# Nanobody variants against a type I restriction enzyme R protein domain

The target is a bacterial type I restriction enzyme R protein N-terminal domain-containing protein.

Target sequence: MTHETLFDPIRKKDVPATPEEHVRQATVRYLLDVVKVPEHLIAVEFPLSSIDVKTADRVDIMVHNFRAGAPLNKPWLLVECKAPGEYTWPVLQQQLNKYLQILTPNYVMLALGDCVRYFELDSVMRRFKKIECLPAFE

Starting nanobody (VHH), numbered sequentially along the chain: QLQLVESGGGLVQAGGSMRLSCAASGSIIFSEMGWHRQAPGKQRELVAAIYGTKTNYDDSVKGRFTISRDNTKNTVYLQMNSLKVEDTAVYYCARKRYPYSKLLYWGQGTQVTVSS

Folding the sequences together gives this model.
């Protein structure tokens, strides 16, 4: 029996090449090679229990904030990954709202296969607004 | 499945310029996109590739051709300057869905003819 695998450069291991894993790994490659995020700031399958011990939830990808003293719950980027056709908008929004009760990211990326959405926190209005791309990583 | 449609080919005099476009039906942000060409009787060969901002060119076109992309329009361009008769070929847009993918997906091709 042969199984397709993908190398995860963050966790340094091979993982099963499920449809969602393709999206997750494509996003990791994009963050490293295009956005130029330092590898040590990227977390894959990040456990929210590190912040709130009452939850067993994990987020697909998180990019820690690079500023000195930045709180763990205020990352630069939160990414949610879904395979094409494996989500509905109401369920996705419910899942994001749950994470956003614990995390206050500067940016949110929805990596949905051949569809990608970006959002930026408007700190004055305290809401996320749609943007066309992530800014350059400072 | 993501579709690729090329446009912009035609007839041009040597020394002239031409811009090819390749429109994709969905997001290309995770993809490596490229242009290949096939002259009559020859094998299809890589001309240029782009992933994010990283570009790669065949030596025969370096300095004359520029590949670029517009992610908001899901479109890839090939700007061809200082064209030579030897650049005459069918130009194909190509996609690797992910940069580590082995499989290439192709457009239908557009003819570029450079006259002396």
């Amino acid at each position: 029996m042969t199984h397709e695998t993908l190398f995860d450069p963050i966790r340094k291991k091979d993982v099963p090449a499920t449809p969602e894993e393709h999206v997750r790994q494509a996003t990791v490659r994009y963050l490293l090679d295009v956005v130029k995020v330092p590898e040590h700031l990227i977390a894959v399958e990040f456990p929210l229990s590190s912040i709130d011990v009452k939850t067993a939830d994990r987020v697909d990808i998180m990019v820690h904030n690079f500023r000195a003293g930045a709180p763990l719950n205020k990352p630069w980027l939160l990414v949610e990954c879904k395979a094409p056709g494996e989500y509905t908008w109401p369920v996705l929004q419910q899942q994001l709202n749950k994470y956003l009760q614990i995390l206050t990211p500067n940016y949110v990326m929805l990596a949905l296969g051949d569809c990608v959405r970006y959002f930026e926190l408007d700190s004055v209005m305290r809401r996320f607004k749609k943007i066309e791309c992530l800014p350059a990583f400072e | 499945q993501l579709q690729l449609v090329e446009s912009g080919g035609g007839l041009v005099q040597a020394g002239g310029s031409m811009r090819l476009s390749c429109a994709a039906s969905g997001s290309i942000i995770f993809s490596e996109m490229g242009w290949h060409r096939q002259a009559p009787g020859k094998q299809r060969e890589l001309v240029a590739a782009i992933y994010g901002t990283k570009t790669n060119y065949d030596d025969s076109v370096k300095g004359r051709f520029t590949i670029s992309r517009d992610n908001t329009k899901n479109t890839v361009y090939l700007q061809m300057n200082s064209l030579k008769v030897e650049d005459t070929a069918v130009y194909y847009c190509a996609r690797k869905r992910y940069p580590y993918s082995k499989l290439l997906y192709w457009g239908q091709g557009t003819q570029v003819t450079v006259s002396s």

All structures and binding changes described here are computed predictions, not measurements.

## Round 1: Y100F

Y100F, in the binder's CDR3, makes predicted binding much weaker than that of the starting design. The tyrosine rests against target L6 and hydrogen-bonds to target H22, whereas the phenylalanine variant cannot be placed reliably. Since the two side chains differ only by a hydroxyl, that hydrogen bond probably matters.

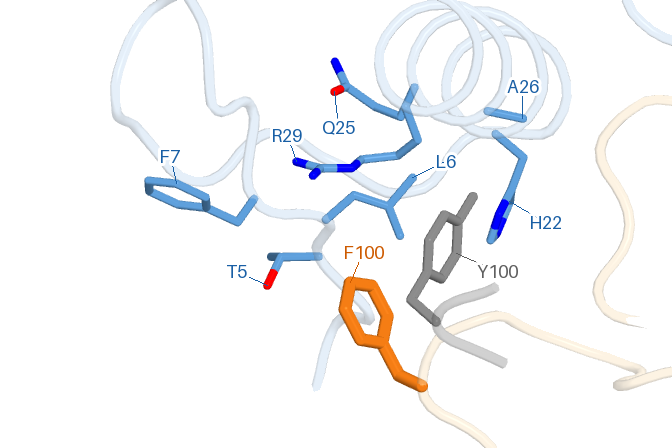
Y100F is overlaid on the earlier pose near target L6 and H22, with the old side chain gray, the new one orange and target residues blue. Dashes in these pictures mark polar contacts in a single prediction; the text follows the consensus of the predictions, so the two can differ.

## Round 2: Y51W/T53G

With the CDR2 mutations Y51W/T53G, predicted affinity increases greatly, and the pair becomes the running best. Binder Y51 touches target D33 and V34. W51 keeps both, reaches R29 and Y30 on the same helix, and hydrogen-bonds to D33. Binder Y100 also gains contact with target Q25 and R29.

The indole plausibly suits this helix by combining a broad face with a hydrogen-bond donor. Position 53 has no consistent contact before or after, but glycine could alter the loop, so this round cannot divide the credit.

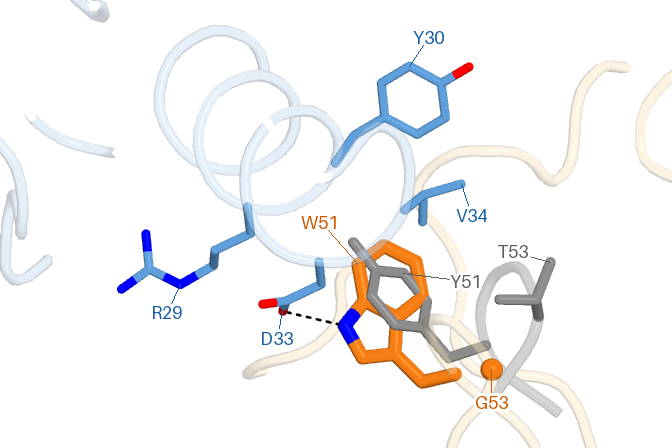
Y51W/T53G is shown with target R29, Y30, D33 and V34.

## Round 3: I29W

The CDR1 mutation I29W underperforms the running best in silico by a wide margin. Binder I29 lies against target Y30, on the helix, and V116, on a strand. Tryptophan yields no dependable binding mode, perhaps because it is too bulky for this hydrophobic site.

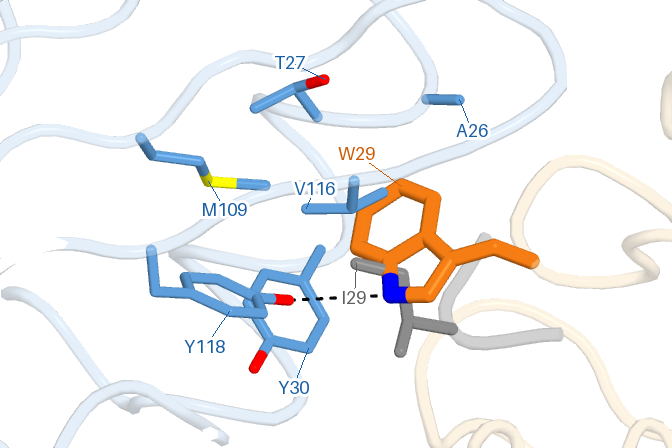
I29W is shown near target Y30, V116 and Y118.

## Round 4: I29S/Y100G

Combining I29S/Y100G sharply decreases predicted affinity. In the running best, I29 meets target Y30 and V116, while Y100 lies along target L6, H22, Q25 and R29 and hydrogen-bonds to both the side chain and backbone of H22. The variant's placement is uncertain. Both mutations remove packing surface, and either could be responsible.

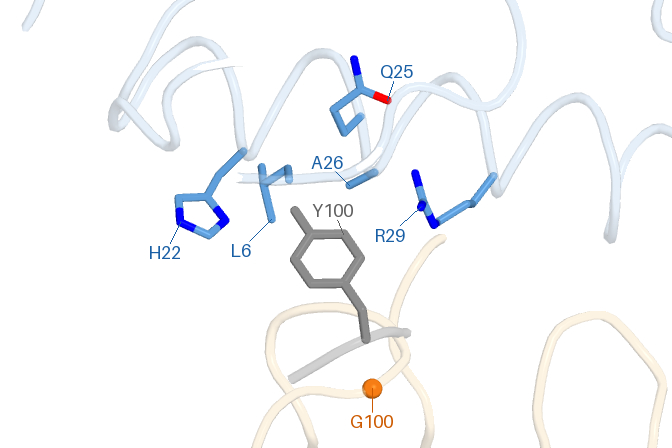
Y100G is overlaid on the earlier pose beside target L6, H22, Q25 and R29.

## Round 5: W51R

W51R leaves predicted binding far weaker. The tryptophan covers target R29, Y30, D33 and V34, and no convincing complex emerges with arginine. Although arginine could in principle pair with D33, it probably replaces the ring's packing poorly and may be repelled by target R29.

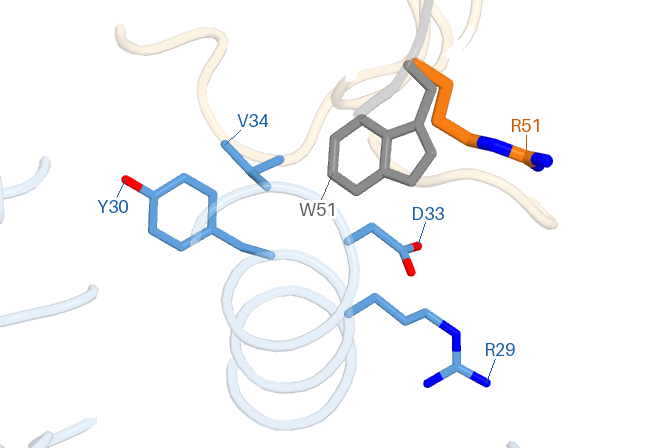
W51R is overlaid on the earlier pose beside target R29, Y30, D33 and V34.

## Round 6: I29K

For I29K, predicted affinity decreases steeply. Isoleucine offers a nonpolar surface to target Y30 and V116, while the lysine variant has no well-defined position on the target. The cost of burying a charge between these residues is a likely cause.

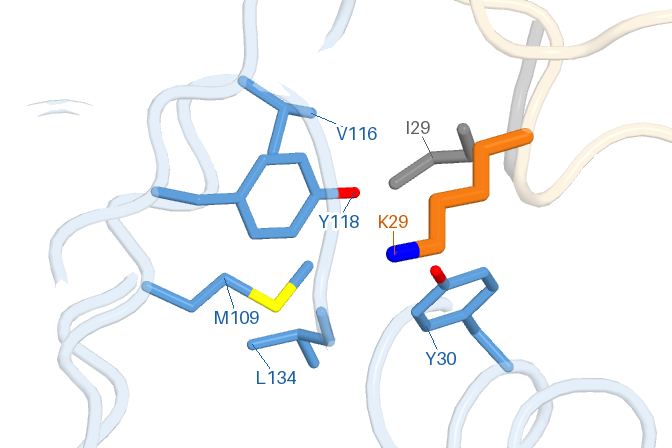
I29K is overlaid on the earlier pose near target Y30, V116 and Y118.

## Round 7: F30P

F30P, also in CDR1, strongly underperforms in silico. Binder F30 sits between the target's helix (A26, T27, Y30) and its strands (M109, A111, V116). Proline gives no reliable complex, presumably because it fills little of this groove and constrains the loop's backbone.

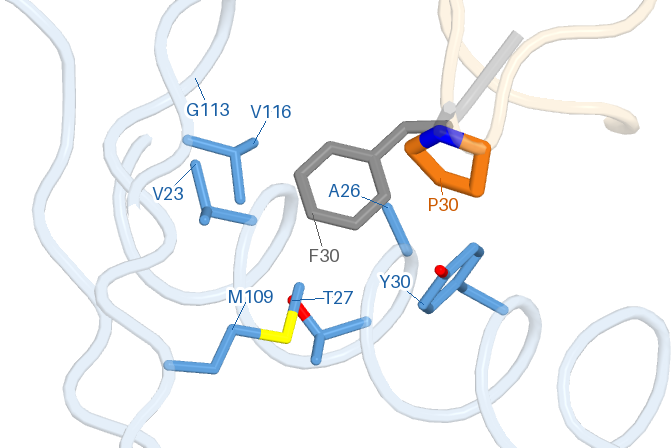
F30P is overlaid on the earlier pose among target A26, T27, Y30 and M109.

## Round 8: G52R

Introducing G52R into CDR2 makes predicted binding much weaker. Glycine only grazes target D33, V34 and K36, and the arginine variant's orientation is unresolved. There may be no room for a long side chain, or the loop may need a conformation that favors glycine.

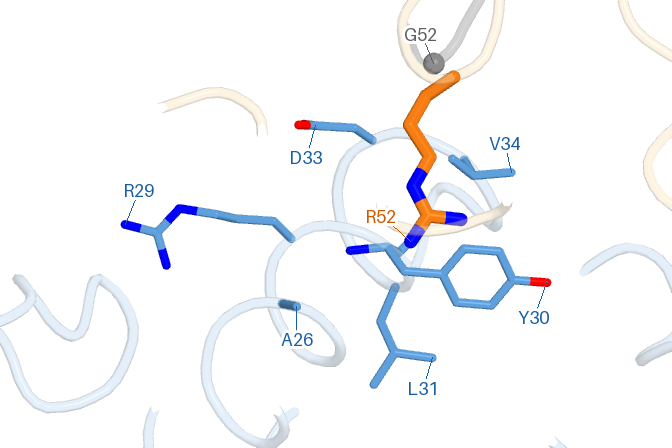
G52R is overlaid on the earlier pose near target Y30, D33 and V34.

## Round 9: Y100K

Y100K brings a large decrease in predicted affinity. The tyrosine's packing against target L6, H22, Q25 and R29 disappears, along with its hydrogen bonds to H22, and lysine merely brushes target T5.

Other contacts shift too. Binder S27 gains target C115, binder F30 trades target T27 and Y30 for V23 and G113, and binder W51 loses target Y30. This suggests that Y100 helps position the whole nanobody.

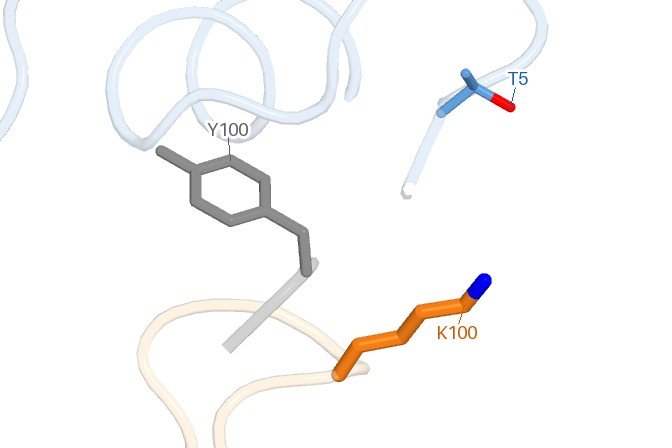
Y100K is shown near target T5, with the old binder overlaid on the new pose.

## Round 10: I29N/Y100A

The double mutation I29N/Y100A underperforms heavily in silico. Asparagine puts a polar amide where isoleucine meets target Y30 and V116, and alanine removes the ring and hydroxyl that engage target H22. The resulting complex is too uncertain to interpret, and the two effects cannot be separated.

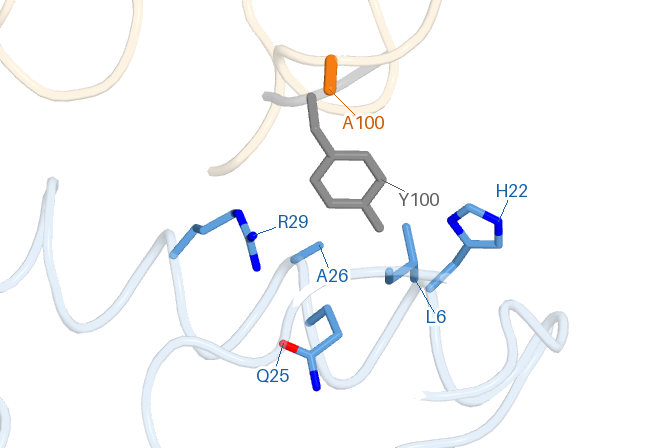
Y100A is overlaid on the earlier pose beside target L6, H22, Q25 and R29.

## Round 11: S27F

With S27F in CDR1, predicted binding is far weaker. Binder S27 forms a backbone-to-backbone hydrogen bond with D114, in a target loop, and the variant lacks a trustworthy placement. Phenylalanine has the same backbone groups, so its bulk may be preventing the close approach that the bond requires.

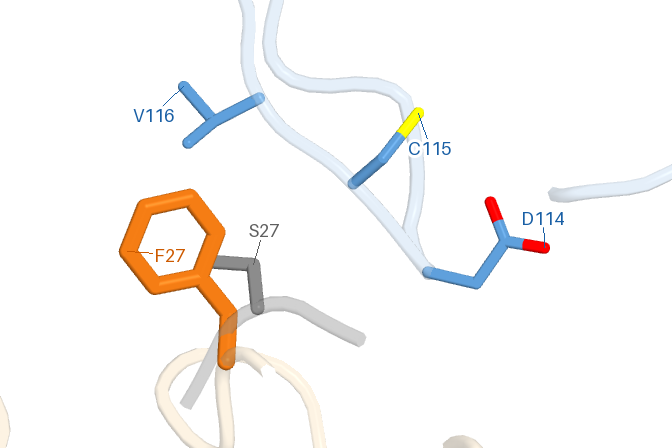
S27F is shown with target D114, C115 and V116.

## Round 12: F30L

F30L increases predicted affinity and joins Y51W/T53G in the running best. Leucine retains the helix contacts with target A26, T27 and Y30 but gives up M109, A111 and V116 on the strands. Meanwhile, binder S27 gains target C115, and binder P99 and Y100 both reach target A26. A smaller hydrophobic residue may let CDR1 and CDR3 settle more closely, outweighing the lost contacts.

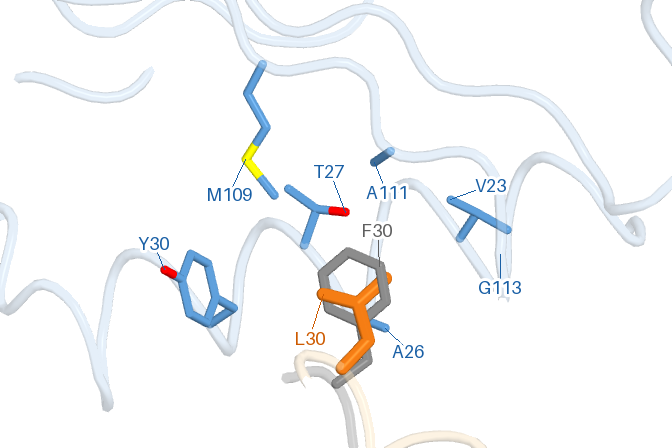
F30L is shown among target A26, T27, Y30, M109 and A111.

## Round 13: W51F

W51F greatly decreases predicted affinity relative to the new running best. Phenylalanine touches only target R29, losing Y30, V34 and D33 along with the hydrogen bond. Binder L30 also leaves target Y30, and Y100 loses a hydrogen bond to target H22. An aromatic ring alone thus seems insufficient, which points to the indole's size, its NH group or both.

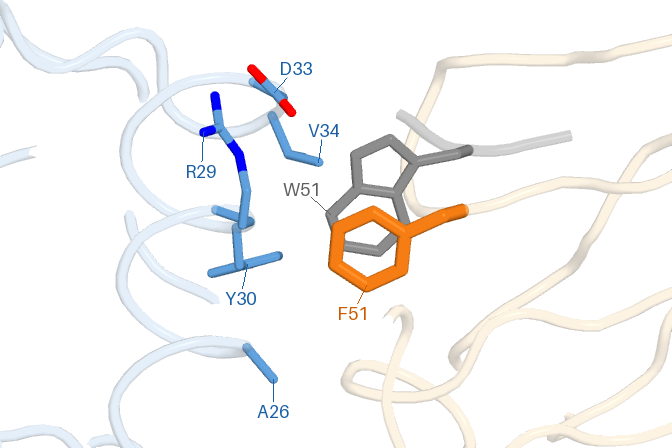
W51F is shown with target R29, Y30, D33 and V34.

## Round 14: S27D/L30N

Together, S27D/L30N make predicted binding much weaker. Binder S27 lies against target D114, C115 and V116, and L30 against target A26, T27 and Y30, but the variant has no credible bound arrangement. Aspartate may repel D114 and asparagine may suit the nonpolar groove poorly, though neither is tested alone.

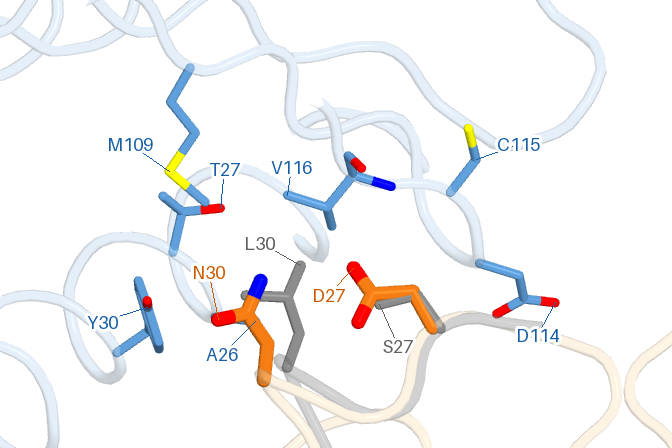
S27D/L30N is overlaid on the earlier pose near target A26, T27, Y30 and D114.

## Round 15: S27N

S27N underperforms the running best in silico. Asparagine preserves the backbone hydrogen bond to target D114 and the contacts with C115 and V116, but no longer packs against D114. Binder L30 also loses target T27. Even a modestly larger side chain may displace CDR1.

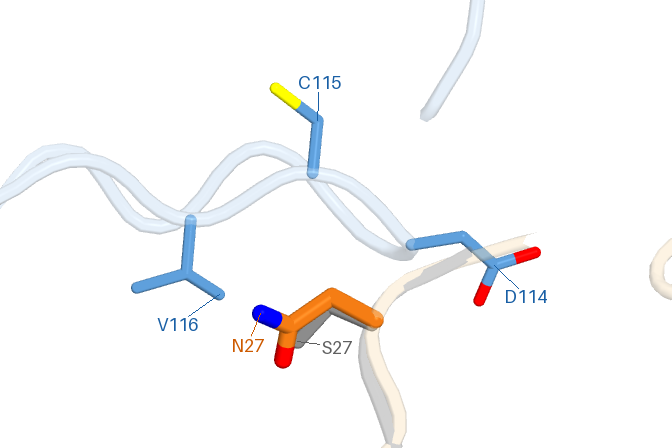
S27N is shown with target D114, C115 and V116.

## Round 16: I29V

With I29V, predicted binding is stronger, and the mutation is carried forward. At this stage I29 touches target Y30, V116 and Y118, whereas valine keeps only Y30 and V116. The contacts alone do not explain the gain, although the shorter branched side chain may fit more easily.

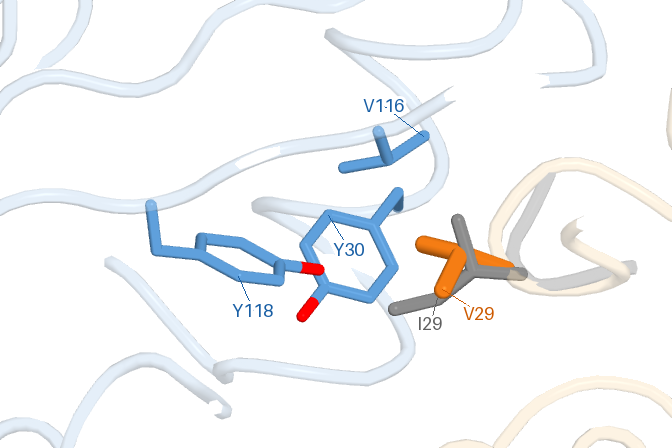
I29V is shown with target Y30, V116 and Y118.

## Round 17: W51F/R97Y

W51F/R97Y, spanning CDR2 and CDR3, sharply decreases predicted affinity. F51 touches target A26 and R29, giving up Y30, D33 and V34. Y97 rests against target D114 but cannot form arginine's salt bridge, and binder R95 loses its own bridge to D114. In CDR1, V29 loses target V116, while L30 moves from target Y30 to A111 and V116.

Losing the charge pairs is plausibly costly. However, W51F alone causes a large predicted loss in round 13, so the share due to R97Y is unknown.

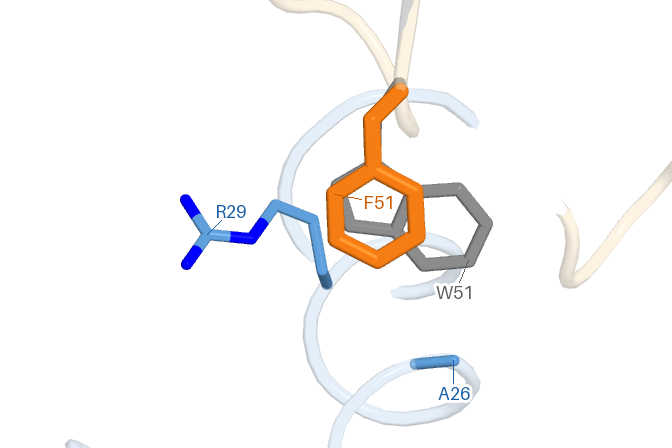
W51F is shown near target A26 and R29, with the old binder overlaid on the new pose.

## Final design

The best design overall is that of round 16, carrying I29V/F30L/Y51W/T53G. It far outperforms the starting nanobody in silico, and its interface is modelled with confidence.

Final sequence: QLQLVESGGGLVQAGGSMRLSCAASGSIVLSEMGWHRQAPGKQRELVAAIWGGKTNYDDSVKGRFTISRDNTKNTVYLQMNSLKVEDTAVYYCARKRYPYSKLLYWGQGTQVTVSS

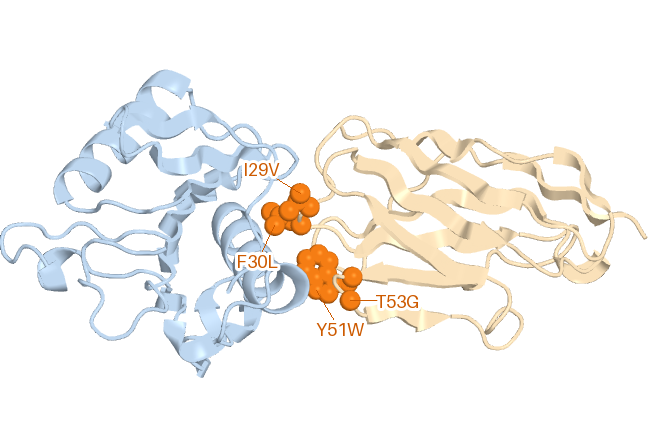
The final complex is shown with the target pale blue, the binder pale orange and side chains that differ from the start as orange spheres.

## What the predictions favor

The predictions favor two hydrogen-bonding aromatics along the target's helix: binder Y100 at target H22, and binder W51 across target R29, Y30, D33 and V34. Phenylalanine and the positively charged replacements tried fare poorly at both positions. Binder Y98 and P99 add packing around target A26 but are not varied.

In CDR1, compact hydrophobic side chains are preferred, with V29 against target Y30 and V116, and L30 against target A26, T27 and Y30. Each outperforms a larger predecessor in silico despite touching less of the target itself.

At the target's D114 loop, the favored arrangement is a small serine at binder position 27, bonded through its backbone, plus salt bridges from R95 and R97, whose contribution no variant isolates.

The predictions argue against larger residues at binder position 27, tryptophan or lysine at 29, proline at 30 and arginine at 52. Small polar residues at 29 and 30 also look unfavorable, although they appear only in double mutations.